The binder covers a patch on an AfsR/SARP family transcriptional regulator from an unclassified Streptomyces. One side of the patch is a loop bearing a tyrosine between two histidines. The other is the acidic end of a helix, which runs into a loop and offers both hydrophobic side chains and exposed backbone.

Target sequence: MNEAHLAACEVRVDALLSAGRFQEAVGDAVALVEEHPYHENVHAQLMRALYASGRRAAALEVYQSLRRRMSDDLGITPSPTTRSLHHAMLQDRPAQRYLSAAGAVRCPCPAPPSAAP

The starting minibinder, 94 residues long: SEISELIELIEKRIEKVKKKDGKDPLAQEGIRNYRHIIRYLRWFRSYLRRKGGQPLNPQEQIIMDAVREMLKYAKKGRMLPMVLTFNDLMAALN

Here is the predicted structure of the unmutated complex.
């Protein structure tokens, strides 16, 4: 049940990111990460929204907090996709590049469900 | 015992994960892995109790050394190194 709701919320955040509505994406993604502290994709969405908003240090801290939580709580590491996103942000690549090519590295989200808003 | 202490620490971590977001698929996977580890530890503890306190043979000592290392990490809250130690033990026993 919660999985369908979460998936719909993820699609909404992707749409906001694609539309360049980064502050709204941050707000929505913050709520999602608070409710889903282990969910990698919603954290990646928050990272992208923060980075696009010029808040690079905050985006990097989101990753580190998630990495520590996964390691300390679950005994696992973030996926290669999430690690690649973090690495790209460490290299200080332009935010426009990441956003205009939303999912440019063929990360991640398989095609979202075709749910109309 | 050290085995019992390790089991208790892992059970406590399972409960922490459940409370935080136990329905998340990664949380469920982590919990399943922890329960697998606990099942092995309970078996070994029971085996040692049946053995009756005789000195450990070399293989039993290898297992206990891994348990002590796992306990060290779990006490520090470092569950990834703890899991990696268990995986190394399982590989060494095959």
């Amino acid at each position: 049940m919660n999985e369908a709701h979460l998936a719909a919320c993820e699609v909404r955040v992707d749409a906001l990111l694609s539309a360049g509505r980064f502050q709204e994406a941050v707000g929505d993604a913050v709520a999602l990460v608070e409710e889903h502290p282990y969910h990698e994709n919603v954290h990646a969405q928050l990272m992208r929204a923060l980075y696009a908003s010029g808040r690079r240090a905050a985006a990097l801290e989101v990753y580190q907090s998630l990495r520590r939580r996964m390691s300390d709580d679950l005994g696992i590491t973030p996926s290669p996709t999430t690690r690649s996103l973090h690495h790209a942000m460490l290299q200080d690549r332009p935010a426009q590049r990441y956003l205009s090519a939303a999912g440019a590295v063929r990360c991640p989200c398989p095609a979202p469900p075709s749910a109309a808003p | 015992s050290e085995i019992s202490e390790l089991i208790e620490l892992i059970e406590k971590r399972i409960e922490k994960v459940k409370k935080k977001d136990g329905k998340d698929p990664l949380a469920q996977e982590g919990i399943r892995n922890y329960r697998h580890i606990i099942r092995y530890l309970r078996w070994f503890r029971s085996y040692l109790r049946r053995k009756g306190g005789q000195p450990l043979n070399p293989q039993e000592q290898i297992i206990m050394d891994a348990v002590r290392e796992m306990l060290k990490y779990a006490k520090k809250g470092r569950m990834l190194p703890m899991v990696l130690t268990f995986n190394d033990l399982m590989a060494a026993l095959n």

Every structure and every effect on binding described here comes from computation rather than experiment. Each round mutates the best design so far, called the reference, and is compared with it. Residues belong to the binder unless marked as the target's.

Q: What does L26F, in helix 2, do to the starting design?

A: It is predicted to be very harmful. Leu26 rests against target Glu40 and Ile76, whereas the variant has no reliably modelled binding mode. The rigid ring may be harder to accommodate than leucine.

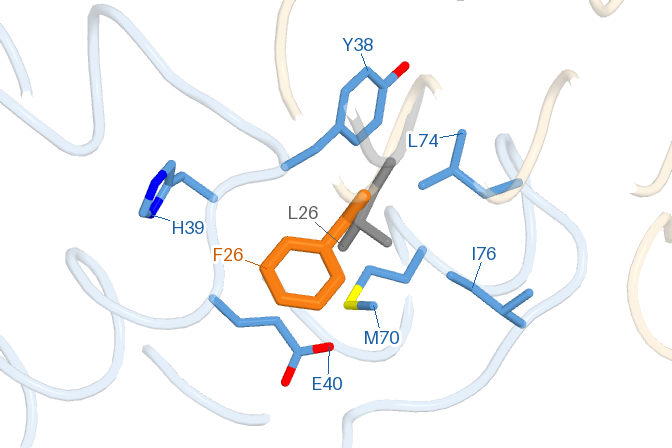
L26F, with the old side chain gray and the new one orange, beside target residues in blue, including Glu40 and Ile76. These views use one predicted model apiece and draw its polar contacts as dashes; the text goes by what most predictions agree on, which may be fewer bonds.

Q: How does R13E+V17I+Y34W, spanning helices 1 and 2, fare?

A: It underperforms badly in silico, leaving the binder's placement uncertain. In the reference, Arg13 forms a salt bridge with target Asp73, Val17 touches target Tyr38, Asp73 and Leu74, and Tyr34 hydrogen-bonds to the target backbone at Asp73 and Gly75. Glutamate facing aspartate suggests repulsion, though either enlarged side chain could also contribute.

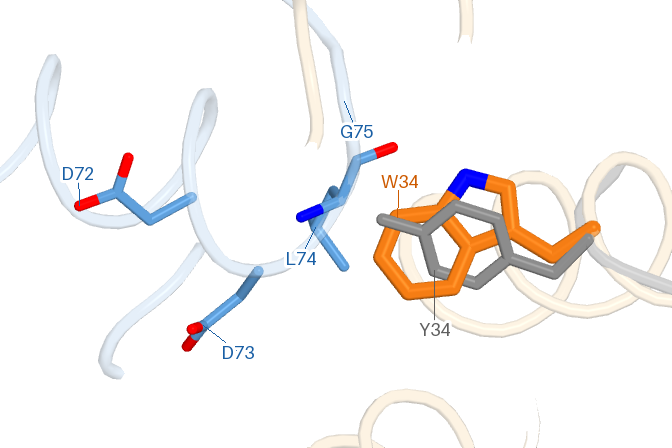
Y34W, overlaid on the earlier pose, near target Asp73, Leu74 and Gly75.

Q: And E2S+K20I+Y34V, in the same helices?

A: Predicted binding is essentially unchanged. Position 2 makes no lasting contact. Ile20 still meets target Pro37 and Tyr38, but gives up lysine's salt bridge to target Asp73 along with its possible repulsion from target Arg69. Val34 loses the tyrosine's contacts. Gains elsewhere, including a hydrogen bond from Asp21 to target His36, may compensate.

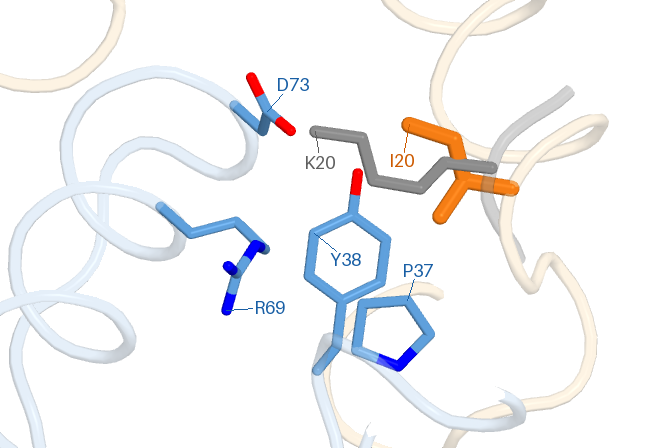
K20I beside target Pro37, Tyr38, Arg69 and Asp73.

Q: What follows from D21F+A27F+M79H, in a loop, helix 2 and helix 4 respectively?

A: Affinity is expected to fall sharply, and no dependable complex emerges. Asp21 and Ala27 both lie against target Tyr38 in the reference, and Met79 against target Asp72. Two new rings might crowd that tyrosine, but the three effects cannot be separated.

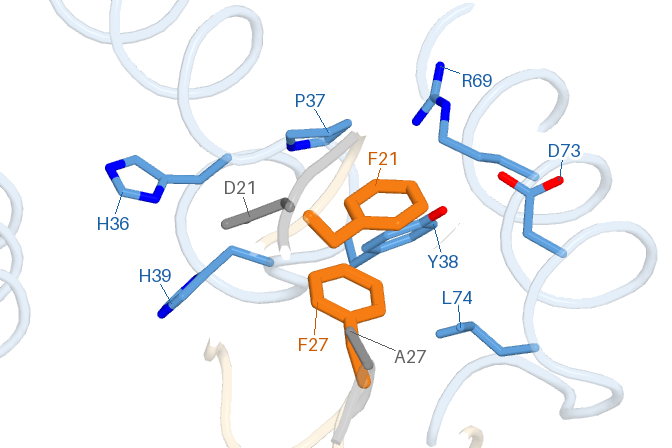
D21F+A27F, superimposed on the earlier pose, around target Pro37, Tyr38 and His39.

Q: Does the loop mutation K23H matter?

A: It is predicted to be very harmful, with no trustworthy docked arrangement. Lys23 has no persistent target contact, so the contacts do not explain this.

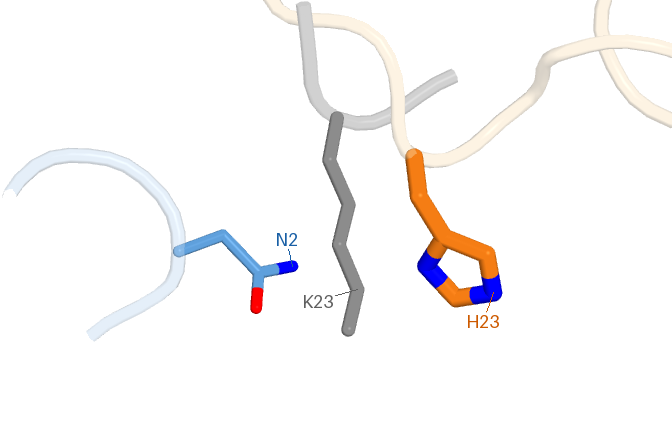
K23H with target Asn2.

Q: What about G30Y in helix 2?

A: Predicted binding is greatly reduced. Gly30 only grazes target Leu74, and with tyrosine the binder cannot be placed reliably. The helix probably passes too close to the target here to admit a large ring.

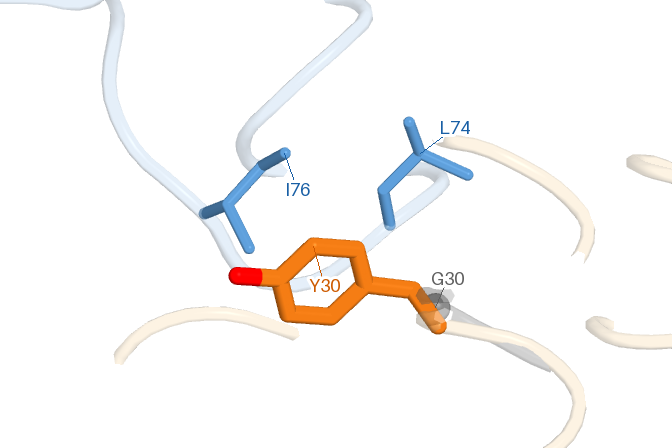
G30Y, laid over the earlier pose, near target Leu74 and Ile76.

Q: How does K20L+D21G+R35E, running from helix 1 into helix 2, compare?

A: It is predicted to be harmless but no better, so the start remains the reference. Leu20 keeps only target Tyr38, Gly21 hardly reaches that ring, and position 35 has no steady partner. New contacts, from Asp24 to target His39 and Leu26 to target Met70, may offset the losses.

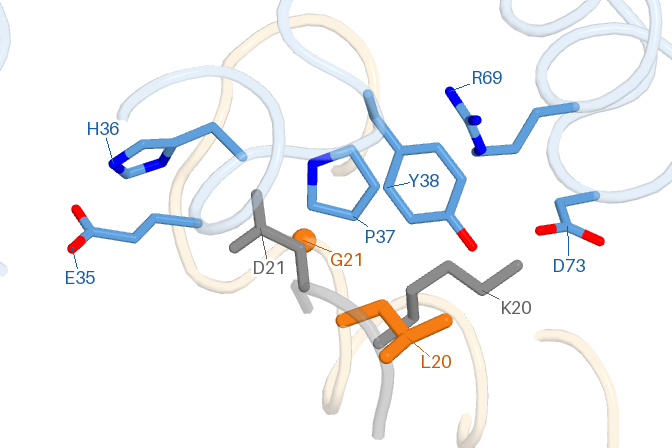
K20L+D21G near target Pro37, Tyr38 and Asp73.

Q: What happens with L26E+Y34F, both in helix 2?

A: The pair is expected to enhance affinity and becomes the reference. Glu26 leaves target Ile76, lies along target Tyr38 and His39, and hydrogen-bonds to the backbone of target Glu40 despite their like charges. Phe34, lacking a hydroxyl, loses the tyrosine's hydrogen bonds but keeps a hydrophobic contact with target Leu74. Glu29 now reaches target Ile76. Either mutation could account for the gain.

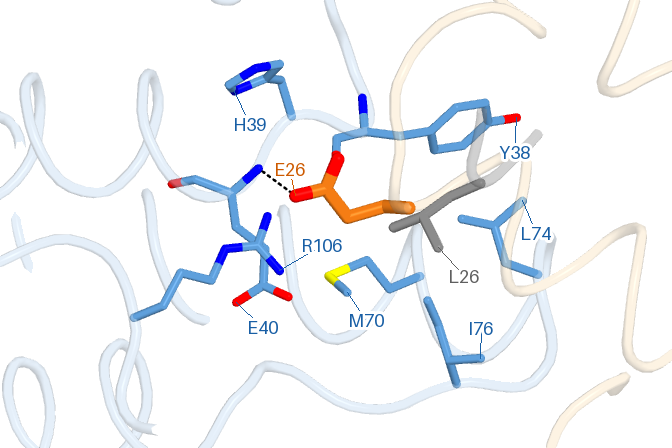
L26E beside target Tyr38, His39 and Glu40.

Q: Where does V17Y+M79K+L84V, in helices 1 and 4, lead?

A: The variant underperforms severely in silico and has no credible binding mode. It alters Val17, next to target Leu74, and Met79, against target Asp72 and Asp73; Leu84 has no stable contact. Tyrosine may be too bulky, and any attraction between lysine and the aspartates fails to rescue the combination.

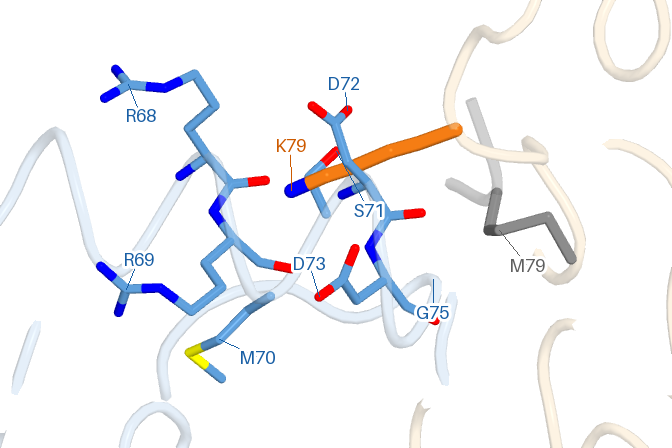
M79K, mapped onto the earlier pose, near target Ser71, Asp72 and Asp73.

Q: What is the effect of R13A+E29M+F34G, in the first two helices?

A: Predicted binding is much reduced. Ala13 cannot form the salt bridge to target Asp73, and Gly34 abandons target Leu74, while Met29 preserves the contact with target Ile76. The two truncations are the likelier causes, and glycine may also loosen its helix.

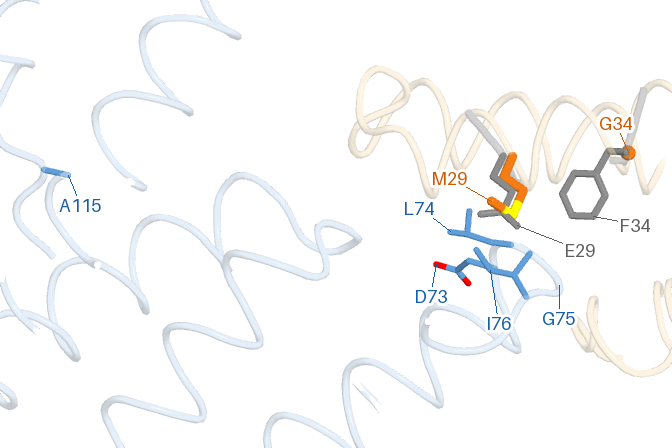
E29M+F34G facing target Leu74, Gly75 and Ile76.

Q: How about E26Q+D65N+L84I, in helices 2, 3 and 4?

A: This set is predicted to be helpful, and all three mutations enter the reference. Gln26 gives up the backbone hydrogen bond but settles against target Glu40, Met70 and Ile76. A neutral amide plausibly suits the acidic neighbour better than a carboxylate does. Positions 65 and 84 make no steady contact, though indirect effects remain possible.

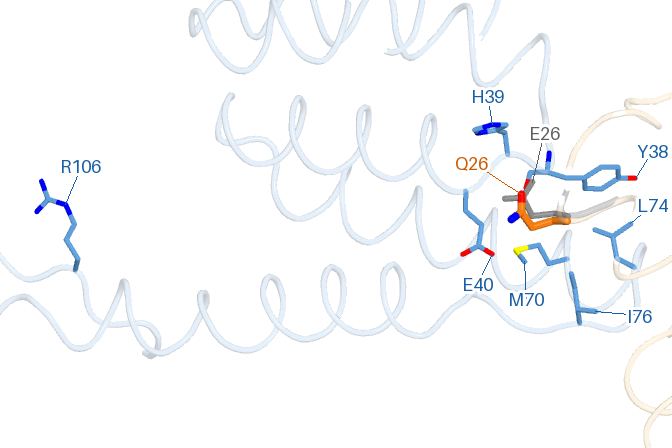
E26Q among target Glu40, Met70 and Ile76.

Q: What does F34Y+M79L, in helices 2 and 4, bring?

A: It is expected to reduce affinity greatly. Tyr34 regains its hydrogen bonds to the target backbone, but Leu79 merely brushes the surface. Met79 had a backbone-to-backbone hydrogen bond with target Asp72 and lay against both target Asp72 and Asp73. Branched leucine may fit poorly where flexible methionine lies comfortably, although the tyrosine could share the blame.

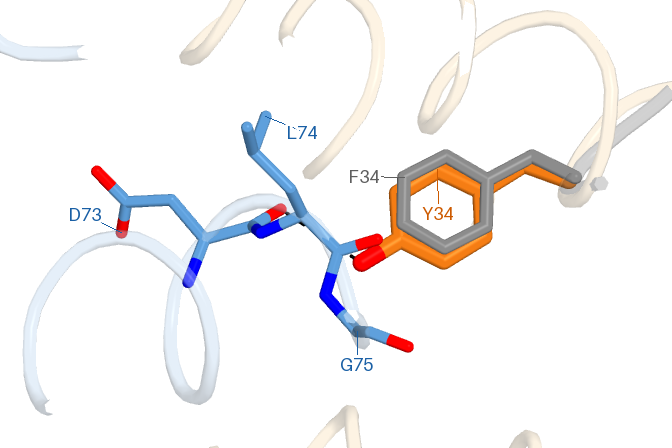
F34Y next to target Asp73, Leu74 and Gly75.

Q: What if helix 3 receives the reversal N65D alone?

A: Predicted binding is about the same, and the reference keeps Asn65. Neither residue engages the target, which suggests that the earlier gain comes from E26Q, L84I or both.

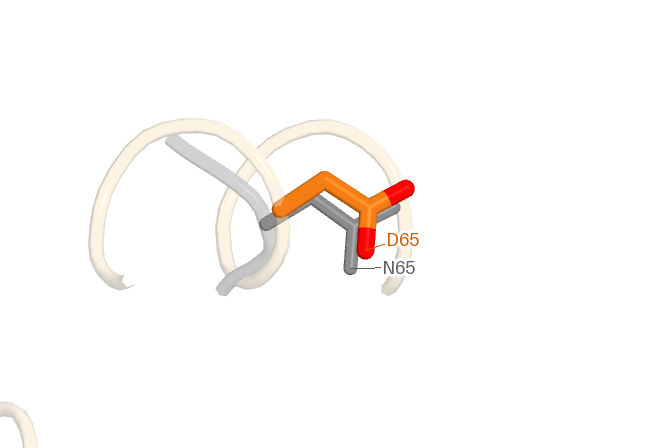
N65D, with no target residue near enough to draw.

Q: How does R13T+Q26F, in helices 1 and 2, perform?

A: It underperforms in silico. Thr13 scarcely reaches target Asp73, so its salt bridge is gone, while Phe26 keeps the same partners as glutamine. The missing charge pair is a plausible cause, but the earlier L26F result casts suspicion on the ring too.

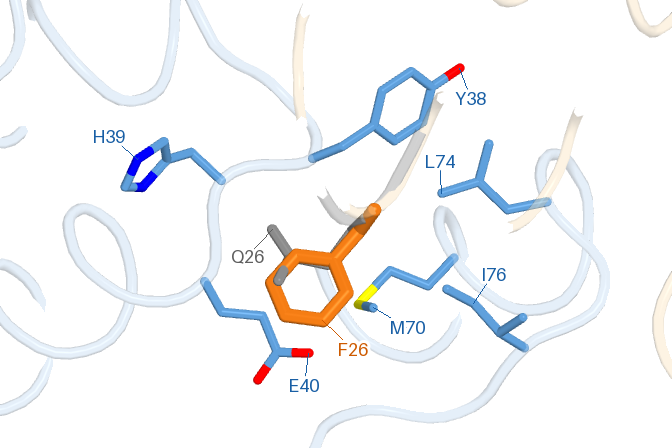
Q26F beside target Glu40, Met70 and Ile76.

Q: And D24A, in the loop before helix 2?

A: Predicted binding is improved, making this the reference. Ala24 stays against target Tyr38 and His39, although aspartate's hydrogen bond to the latter's backbone disappears. Asp21 switches its hydrogen bond from target His36 to the backbone of target Tyr38, and Val17 regains contact with that tyrosine. A small, uncharged side chain may let the loop settle better and avoid the cost of stripping water from a carboxylate.

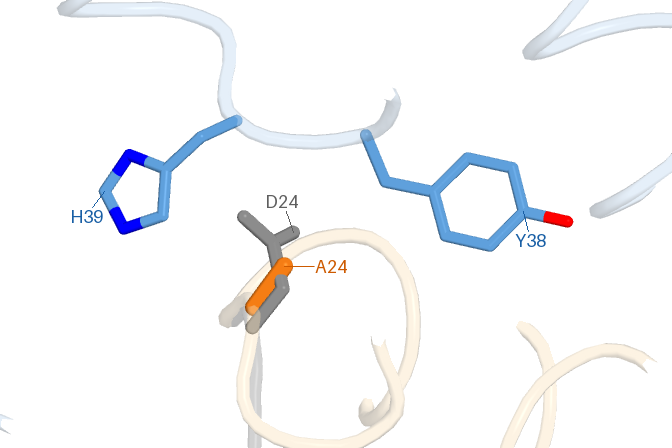
D24A with target Tyr38 and His39.

Q: What comes of R13L+M79I, in helices 1 and 4?

A: The pair is predicted to be harmful. Leu13 forfeits the salt bridge to target Asp73. Ile79 touches target Asp72 and Gly75 but lacks methionine's backbone hydrogen bond. Both losses echo earlier rounds, and either could be responsible.

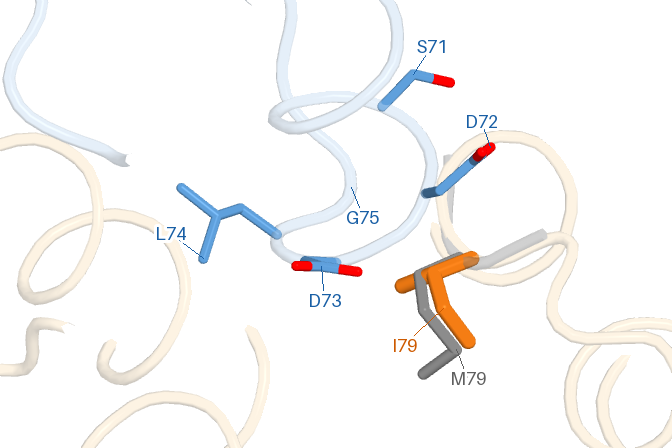
M79I near target Asp72, Asp73 and Gly75.

Q: How does the design respond to D21F+A24V, both in the loop after helix 1?

A: Affinity is expected to drop steeply. Phe21 still touches target Pro37 and Tyr38 but loses the hydrogen bond, and Val24 slips off target His39 and only skims target Tyr38. Lys20 also loses its contacts with that target loop, suggesting that the added bulk pushes the surfaces apart.

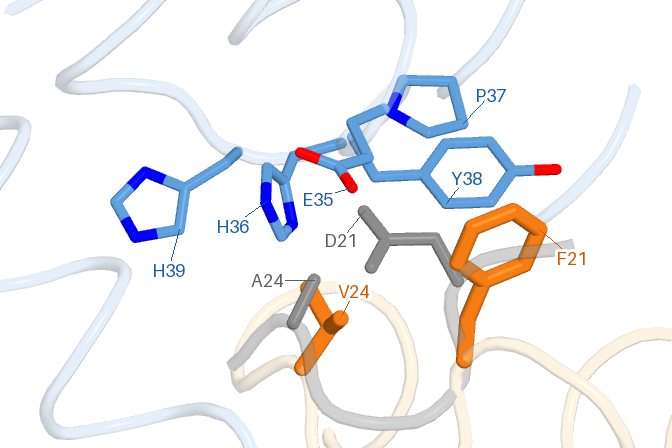
D21F+A24V along target His36, Pro37, Tyr38 and His39.

The best design overall carries D24A+L26Q+Y34F+D65N+L84I relative to the start, which it far outperforms in silico, and its interface is modelled with confidence.

Its sequence: SEISELIELIEKRIEKVKKKDGKAPQAQEGIRNFRHIIRYLRWFRSYLRRKGGQPLNPQEQIIMNAVREMLKYAKKGRMLPMVITFNDLMAALN

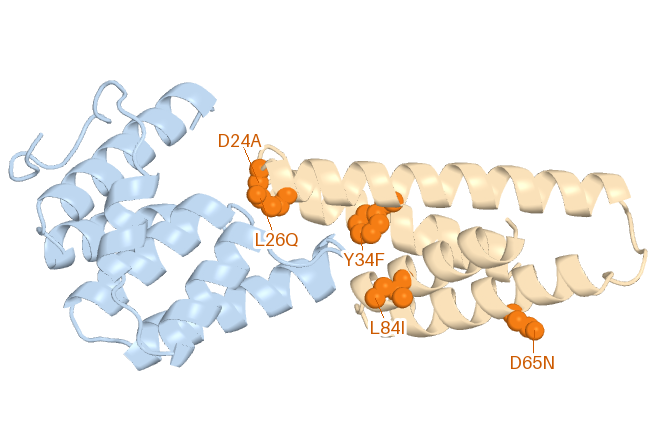
The final complex, with the target pale blue, the binder pale orange and side chains that differ from the start as orange spheres.

At the target's acidic helix end, the predictions favor Arg13 paired with target Asp73, and Met79 and Leu80 making backbone hydrogen bonds to target Asp72 and Ser71. Hydrophobic Val17 and Phe34 cover target Leu74, while neutral, polar Gln26 sits among target Glu40, Met70 and Ile76. These preferences rest on modelled contacts and combined mutations, and Leu80 is never varied.

Around target Tyr38 and His39, the predictions favor a compact binder loop, with small Ala24, the one gain tied to a single mutation, and hydrogen-bonding Asp21. Lys20 appears replaceable by an aliphatic residue. They argue against aromatic rings at positions 26 and 30 and histidine at 23 and, less directly, against extra bulk at 17, 21, 24 and 27, losing the positive charge at 13, or replacing methionine at 79.